Side-chain changes in a minibinder against a DUF1285 protein

The target is a DUF1285 domain-containing protein from Myxococcia.

Target sequence: MSGKQNGIPTFHPTETESLHSIPTRFLVDGLLSFRTEGGWFFRGEKIDHKGTQRFLSAQLQRNEEGQYWVVNGPQRVLVEIEDVPFLIMSIDCQQEALVLLLNDGTEDILDPERFFLAEDGVMYAEVKSGKAGAKEGEGHLAMLSRQAVFQISDLFEEGEDGGFVLQWKGERFPIKPRTASVE

Starting binder: DLKELFSEDDGSVQGVIRFFKFFVERGFEFDKESLEDMAEILKDHEDDEDVRDVLEIIRKKLEEKDSQ

Modelled complex:
Amino acid sequence: MSGKQNGIPTFHPTETESLHSIPTRFLVDGLLSFRTEGGWFFRGEKIDHKGTQRFLSAQLQRNEEGQYWVVNGPQRVLVEIEDVPFLIMSIDCQQEALVLLLNDGTEDILDPERFFLAEDGVMYAEVKSGKAGAKEGEGHLAMLSRQAVFQISDLFEEGEDGGFVLQWKGERFPIKPRTASVE
Amino acid sequence: DLKELFSEDDGSVQGVIRFFKFFVERGFEFDKESLEDMAEILKDHEDDEDVRDVLEIIRKKLEEKDSQ
Repeated sequence: MSGKQNGIPTFHPTETESLHSIPTRFLVDGLLSFRTEGGWFFRGEKIDHKGTQRFLSAQLQRNEEGQYWVVNGPQRVLVEIEDVPFLIMSIDCQQEALVLLLNDGTEDILDPERFFLAEDGVMYAEVKSGKAGAKEGEGHLAMLSRQAVFQISDLFEEGEDGGFVLQWKGERFPIKPRTASVE
Repeated sequence: DLKELFSEDDGSVQGVIRFFKFFVERGFEFDKESLEDMAEILKDHEDDEDVRDVLEIIRKKLEEKDSQ
């Protein structure tokens, strides 16, 4: 049976990959989870080494159904994402850009149009536009750490409607609500 | 979690062994920093045969990376 069970990813070995590589393995048994507090867990146990934490985050790919997988060698490991797939560890407010440091060790640029505030006060931004399985113009949600919020907080102002705005390069960007899309 | 799966005395060491063996046996390729971090956790527990086995695999993989 070449078929898939429900919830199996759309990442399939190409005919070329099948001819030249070890067969791809799809591991879906809740082996890996990512939590915004604590990071990565294997079978419910925290992965207590920072190098591997960063390495796993760098391997994340989103499929067409919105599921997150760690992709490494022949392995395709389904990840249970608690809230969001990435964390913004810090923000460096440079003259030309708001530079984000992500938990996978890479940098990105904040898009002030893609900056959000949830009802519980947690802030988010889209990162990795067009990368890690996202289409061009689409990104992945990342949660701002408390340090990142502190580092960008001087750019926040109260808007006229009682919301907050991000003021950047002489422009005011309303901080959009993060709406819960599924309960 | 069940206490049998997560001993307080060996949790980190046994966690590394389970994690590493599971993925490396299935072809997962860890980077140098991950391998070094795991070896550091395991280095003082070489009286355990599983630790010695994992450390030997890690040493081989690090040697491969140094030769490339």

All structures and binding outcomes here are computed predictions, with no affinity measurements behind them.

The first trial was Ser34→Leu, in the binder's second helix, where serine hydrogen-bonded to the backbone of target Gly51 and rested against Thr52. The change was predicted to boost binding, and this design became the parent. Leucine packed against Gly51, Thr52 and Phe55, suggesting that this target helix rewards nonpolar cover. The pose also shifted: binder Val16 met target Ile47 and His49, and binder Arg18 met Phe42, while binder Glu33 lost its salt bridge to Arg54. The gain may therefore extend beyond the leucine itself.

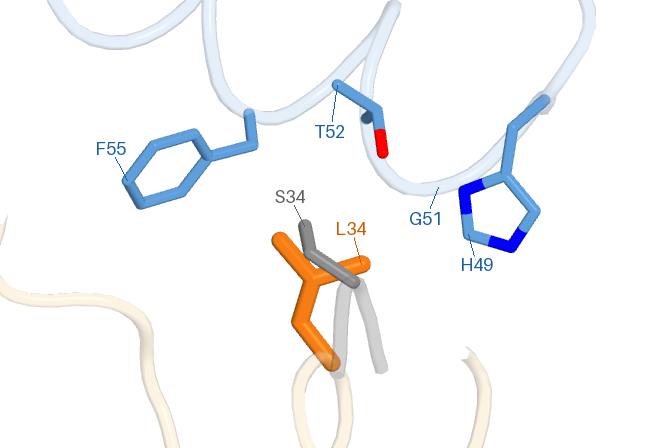
Ser34→Leu with target His49, Gly51, Thr52 and Phe55, showing the old side chain in gray, the new one in orange and target residues in blue. These views use one predicted model apiece and draw its polar contacts as dashes; the text goes by what most predictions agree on, which may be fewer bonds.

Trial 2 made Phe28→Leu in the loop following the binder's first helix. The ring had lain against target Phe55, Val70, Asn72, Gln75 and Val77. This version was predicted to bind far worse. Leucine kept Phe55, Asn72 and Gln75 but missed the valines, and its forked shape may have suited the remaining space poorly.

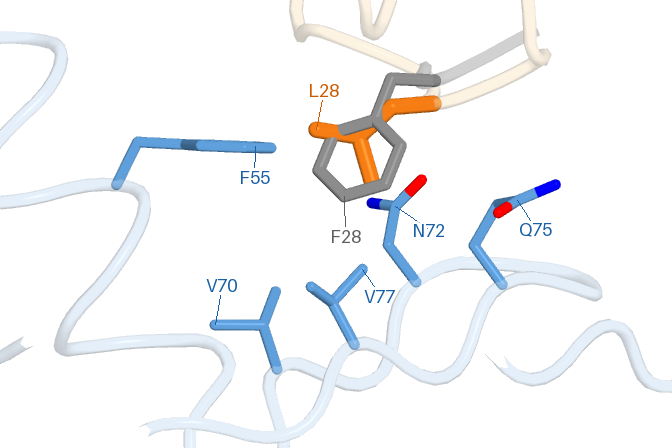
Phe28→Leu with target Phe55, Val70, Asn72, Gln75 and Val77.

Trial 3 tested Phe19→Leu in the first helix, where the ring sat among target Leu32, Phe42, Ile47, Thr52 and Leu56. Predicted binding fell sharply. Leucine no longer reached Leu32 or Leu56, and binder Val16 came away from Ile47. The smaller side chain probably left this hydrophobic pocket underfilled.

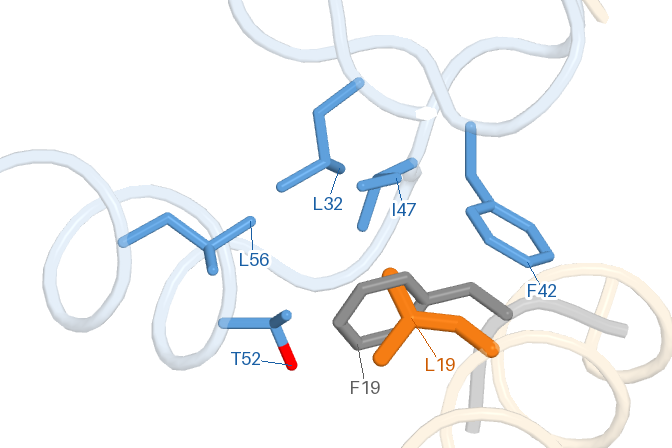
Phe19→Leu with target Leu32, Phe42, Ile47, Thr52 and Leu56.

Leu2→Gln, in trial 4, altered a residue near the binder's N-terminus that touched target Met89. Binding was predicted to stay about the same, and the parent was kept. Glutamine found no lasting partner, so the Met89 contact seemed to contribute little.

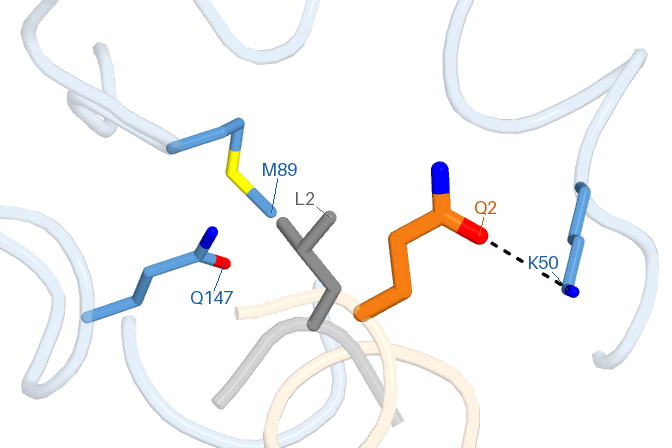
Leu2→Gln with target Lys50, Met89 and Gln147.

Trial 5, Phe28→Tyr, added a hydroxyl to the ring lying between target Phe55 and the strands carrying Val70 to Val77. It was predicted to diminish binding. Tyrosine hydrogen-bonded to target Gln59 and kept Phe55, Asn72 and Gln75, but left the valines. The pose moved, and the backbone bond to Gln75 passed from binder Arg26 to Gly27 and Glu29. Accommodating the hydroxyl may have cost more than the new bonds returned.

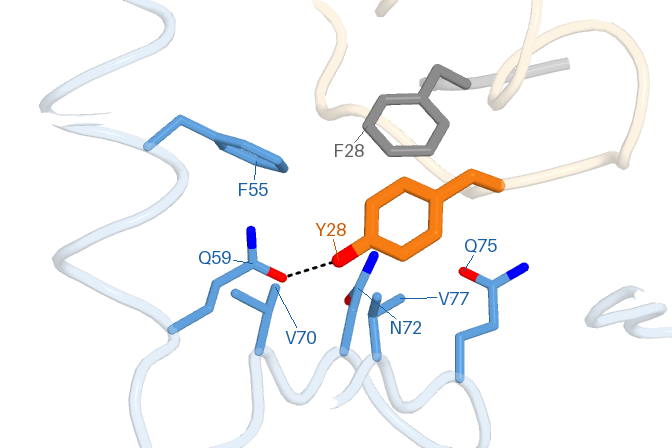
Phe28→Tyr with target Phe55, Gln59, Val70, Asn72, Gln75 and Val77.

In trial 6, Phe22→Leu replaced a first-helix ring that contacted target Leu31, Phe42 and Arg43. The resulting design was predicted to bind worse. Leucine retained only Phe42, and binder Arg18 lost its own packing on that residue. A broad ring was probably better able to span this patch.

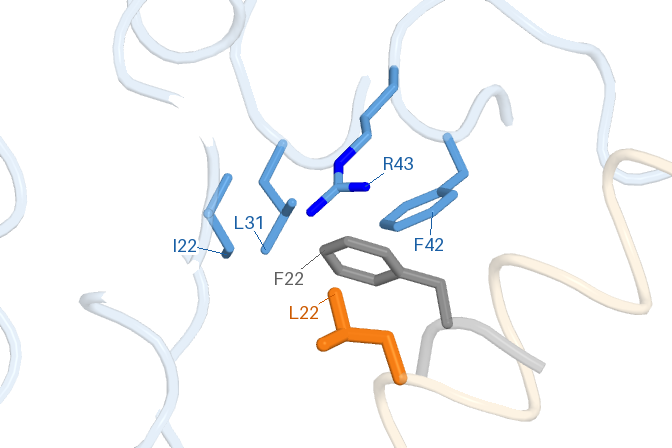
Phe22→Leu with target Ile22, Leu31, Phe42 and Arg43.

Trial 7 put Phe28→Ile at the loop site facing target Phe55, Val70, Asn72, Gln75 and Val77. The change was predicted to diminish binding greatly. Isoleucine made the same contacts as leucine had, reinforcing the idea that a branched aliphatic side chain fitted badly here.

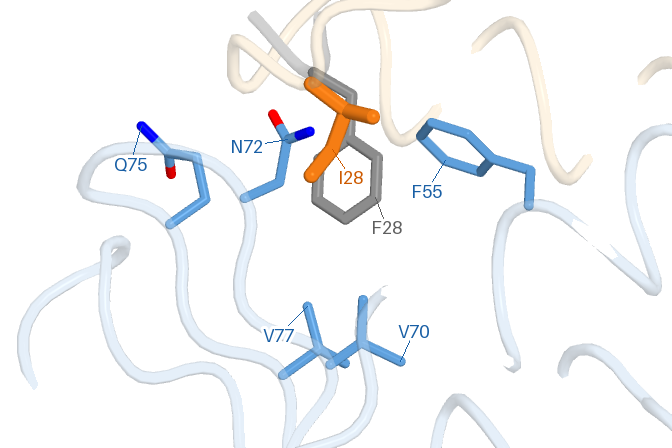
Phe28→Ile with target Phe55, Val70, Asn72, Gln75 and Val77.

Glu8→Phe came in trial 8, at a binder loop position that only grazed target Asp48. The prediction was essentially unchanged, so the parent stayed. The ring packed against Asp48 and His49, and binder Ser12 gained a hydrogen bond to Asp48. However, binder Asp9 also drew near Asp48, and repulsion between the two acids may have offset those gains.

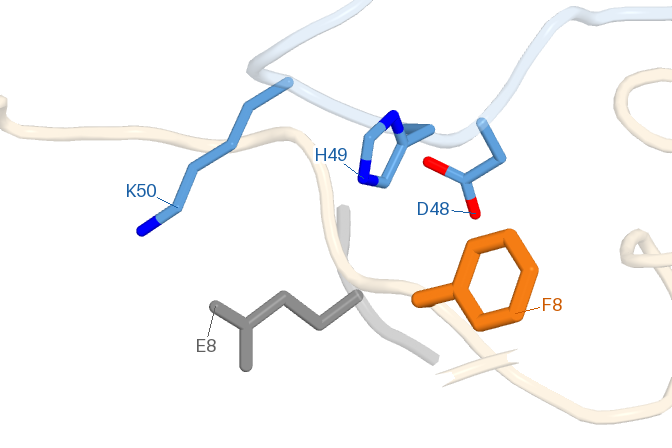
Glu8→Phe with target Asp48, His49 and Lys50.

Trial 9 was Leu2→Phe, enlarging the binder side chain that rested on target Met89. Predicted binding hardly moved, and the change was dropped. Phenylalanine kept the Met89 contact. With leucine, glutamine and phenylalanine all faring alike, this position appeared to be peripheral.

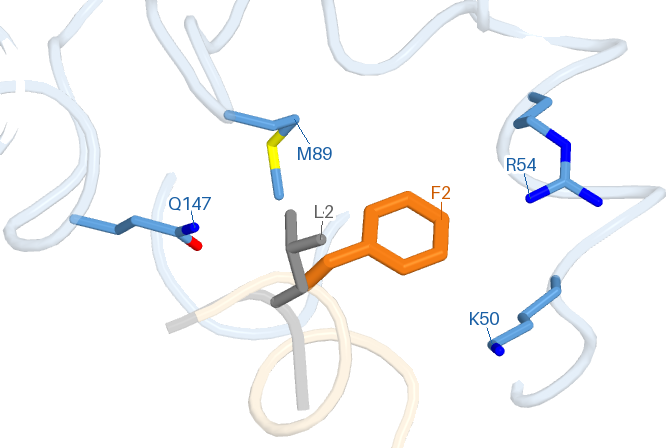
Leu2→Phe with target Lys50, Arg54, Met89 and Gln147.

Trial 10 introduced Asp10→Leu in the first helix, where aspartate had no persistent contact with the target. The design was predicted to bind about as well as the parent and was not kept. Leucine made no stable contact either, so its hydrophobic surface presumably had nothing on the target to cover.

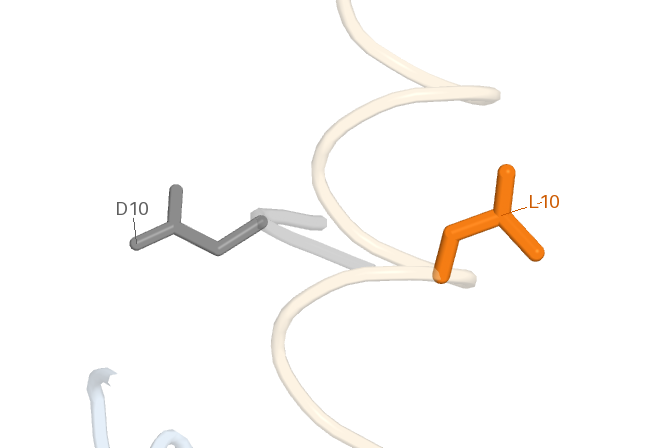
Asp10→Leu, with the old binder overlaid on the new pose and no target residue near enough to draw.

For trial 11, Phe30→Glu swapped out a binder loop ring that packed against target Phe55. Binding was predicted to be much worse. The complex could not be modelled reliably, leaving the glutamate's contacts unknown. A charge is a poor substitute in an aromatic pairing, and losing the ring might also have unsettled the binder's fold.

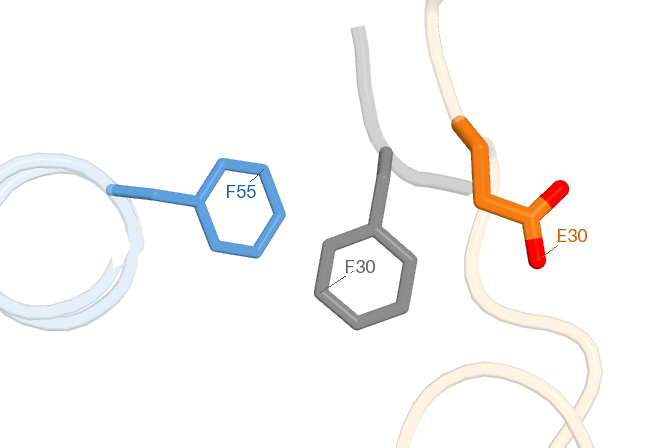
Phe30→Glu with target Phe55.

Trial 12 made Ser12→Asp at a first-helix position that brushed target Lys46 and Asp48. No real difference in binding was predicted, and serine stayed. Aspartate only skimmed Asp48 and formed no salt bridge with Lys46, so it was probably too loosely engaged for its charge to matter.

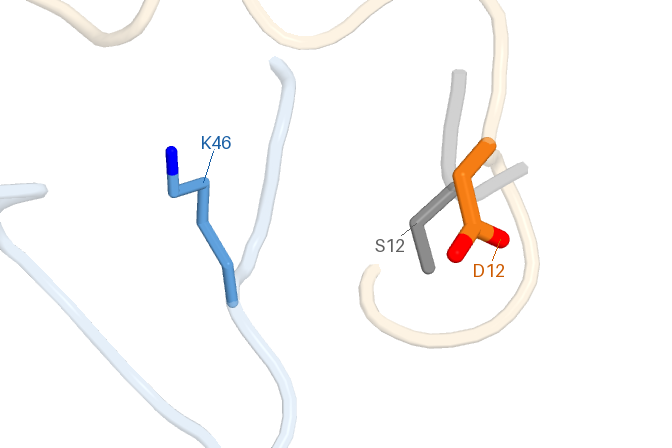
Ser12→Asp with target Lys46.

Glu4→Lys, in trial 13, reversed a charge in the binder's N-terminal loop that formed a salt bridge with target Arg146. Predicted binding remained level with the parent, which was retained. Lysine had no regular partner. The bridge was apparently dispensable, as exposed ion pairs on flexible segments often are.

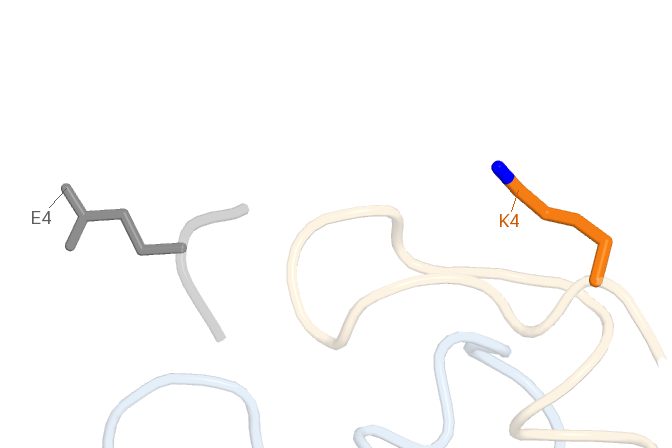
Glu4→Lys, with the old binder overlaid on the new pose and no target residue near enough to draw.

Trial 14 tested Phe28→Met, replacing the ring that touched target Phe55, Val70, Asn72, Gln75 and Val77. It was predicted to bind better and became the parent, carrying Leu34 with it. Methionine packed on Phe55, Asn72 and Gln75, just as leucine and isoleucine had, while binder Met38 slipped off target His49. These contacts do not explain the gain, but they show that missing the valines could not alone account for the earlier losses. Methionine's flexible, unbranched chain may have settled in where branched or bulkier ones strained.

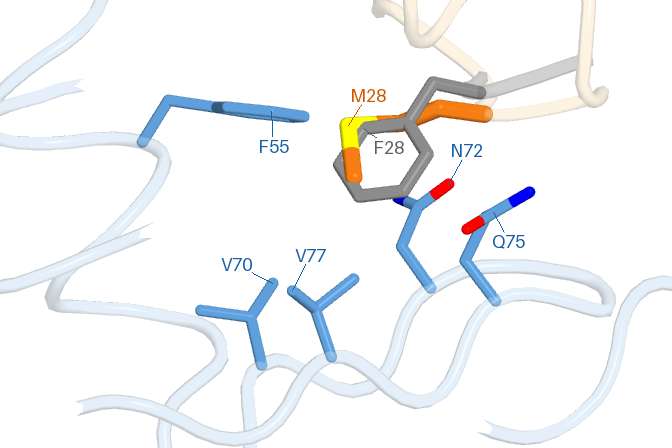
Phe28→Met with target Phe55, Val70, Asn72, Gln75 and Val77.

In trial 15, Gly15→Phe added a ring to the first helix, where the glycine backbone hydrogen-bonded to target Glu45. A large drop in binding was predicted. The ring reached target Ile47, but the Glu45 bond disappeared and the pose shifted. Binder Val16 lost Ile47 and His49, and binder Arg18 lost its packing on Phe42. Glycine had probably allowed a close approach that the ring obstructed.

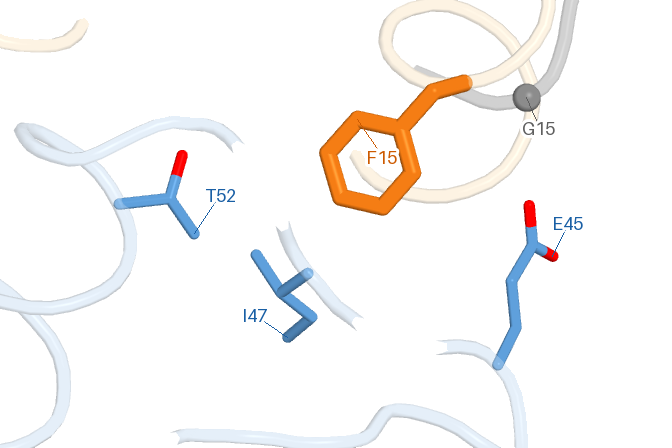
Gly15→Phe with target Glu45, Ile47 and Thr52, the old binder overlaid on the new pose.

Trial 16 was Leu42→Ile in the binder's second helix, at a position with no sustained target contact. This change was predicted to diminish binding severely and was discarded. Isoleucine also stayed clear of the target, so the interface contacts offer no explanation. Its branch next to the backbone may have disturbed the helix or the binder's internal packing.

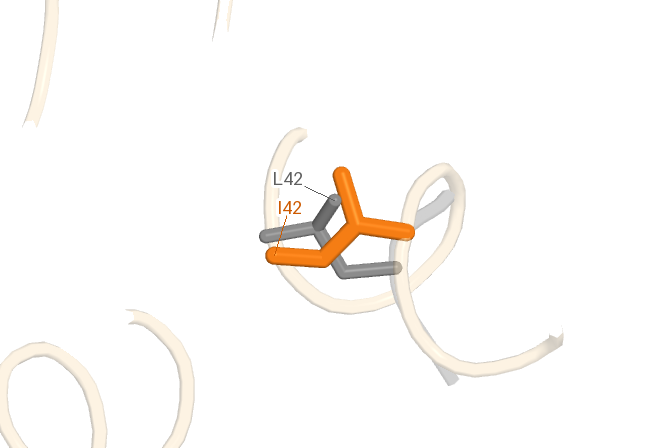
Leu42→Ile, with no target residue near enough to draw.

The best design overall was the one from trial 14, carrying Ser34→Leu/Phe28→Met. It was predicted to bind far better than the starting binder, with a confidently modelled interface.

Final binder: DLKELFSEDDGSVQGVIRFFKFFVERGMEFDKELLEDMAEILKDHEDDEDVRDVLEIIRKKLEEKDSQ

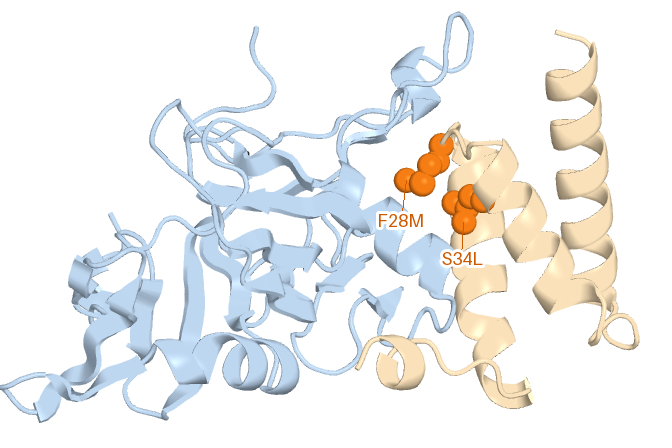
The whole final complex, with the target in pale blue, the binder in pale orange and the side chains that differ from the start as orange spheres.

For this target, the predictions favored nonpolar cover of two neighboring patches. The first, around target Leu31, Leu32, Phe42 and Ile47, took aromatic rings from the binder's first helix. Phe19 and Phe22 both did better than leucine, and Phe23 packed alongside them, though it was never varied. Gly15 left room for the helix to sit close, with Val16 on target Ile47 and His49 and Arg18 salt-bridged to target Glu45.

The second patch centered on target Phe55. There the predictions favored flexible methionine at binder position 28, phenylalanine over an acid at 30, and leucine over serine at 34. The backbone of binder Arg26 and Glu29 held the loop against target Gln75 and Asn72.

The changes to avoid, by these predictions, were smaller side chains at binder positions 19 and 22, branched aliphatics or tyrosine at 28, a negative charge at 30, bulk at 15, and isoleucine at 42 despite its lack of target contact. The changes tried at positions 2, 4, 8, 10 and 12 made little difference, so side-chain fit at the two patches appeared to matter more than extra contacts around the edge.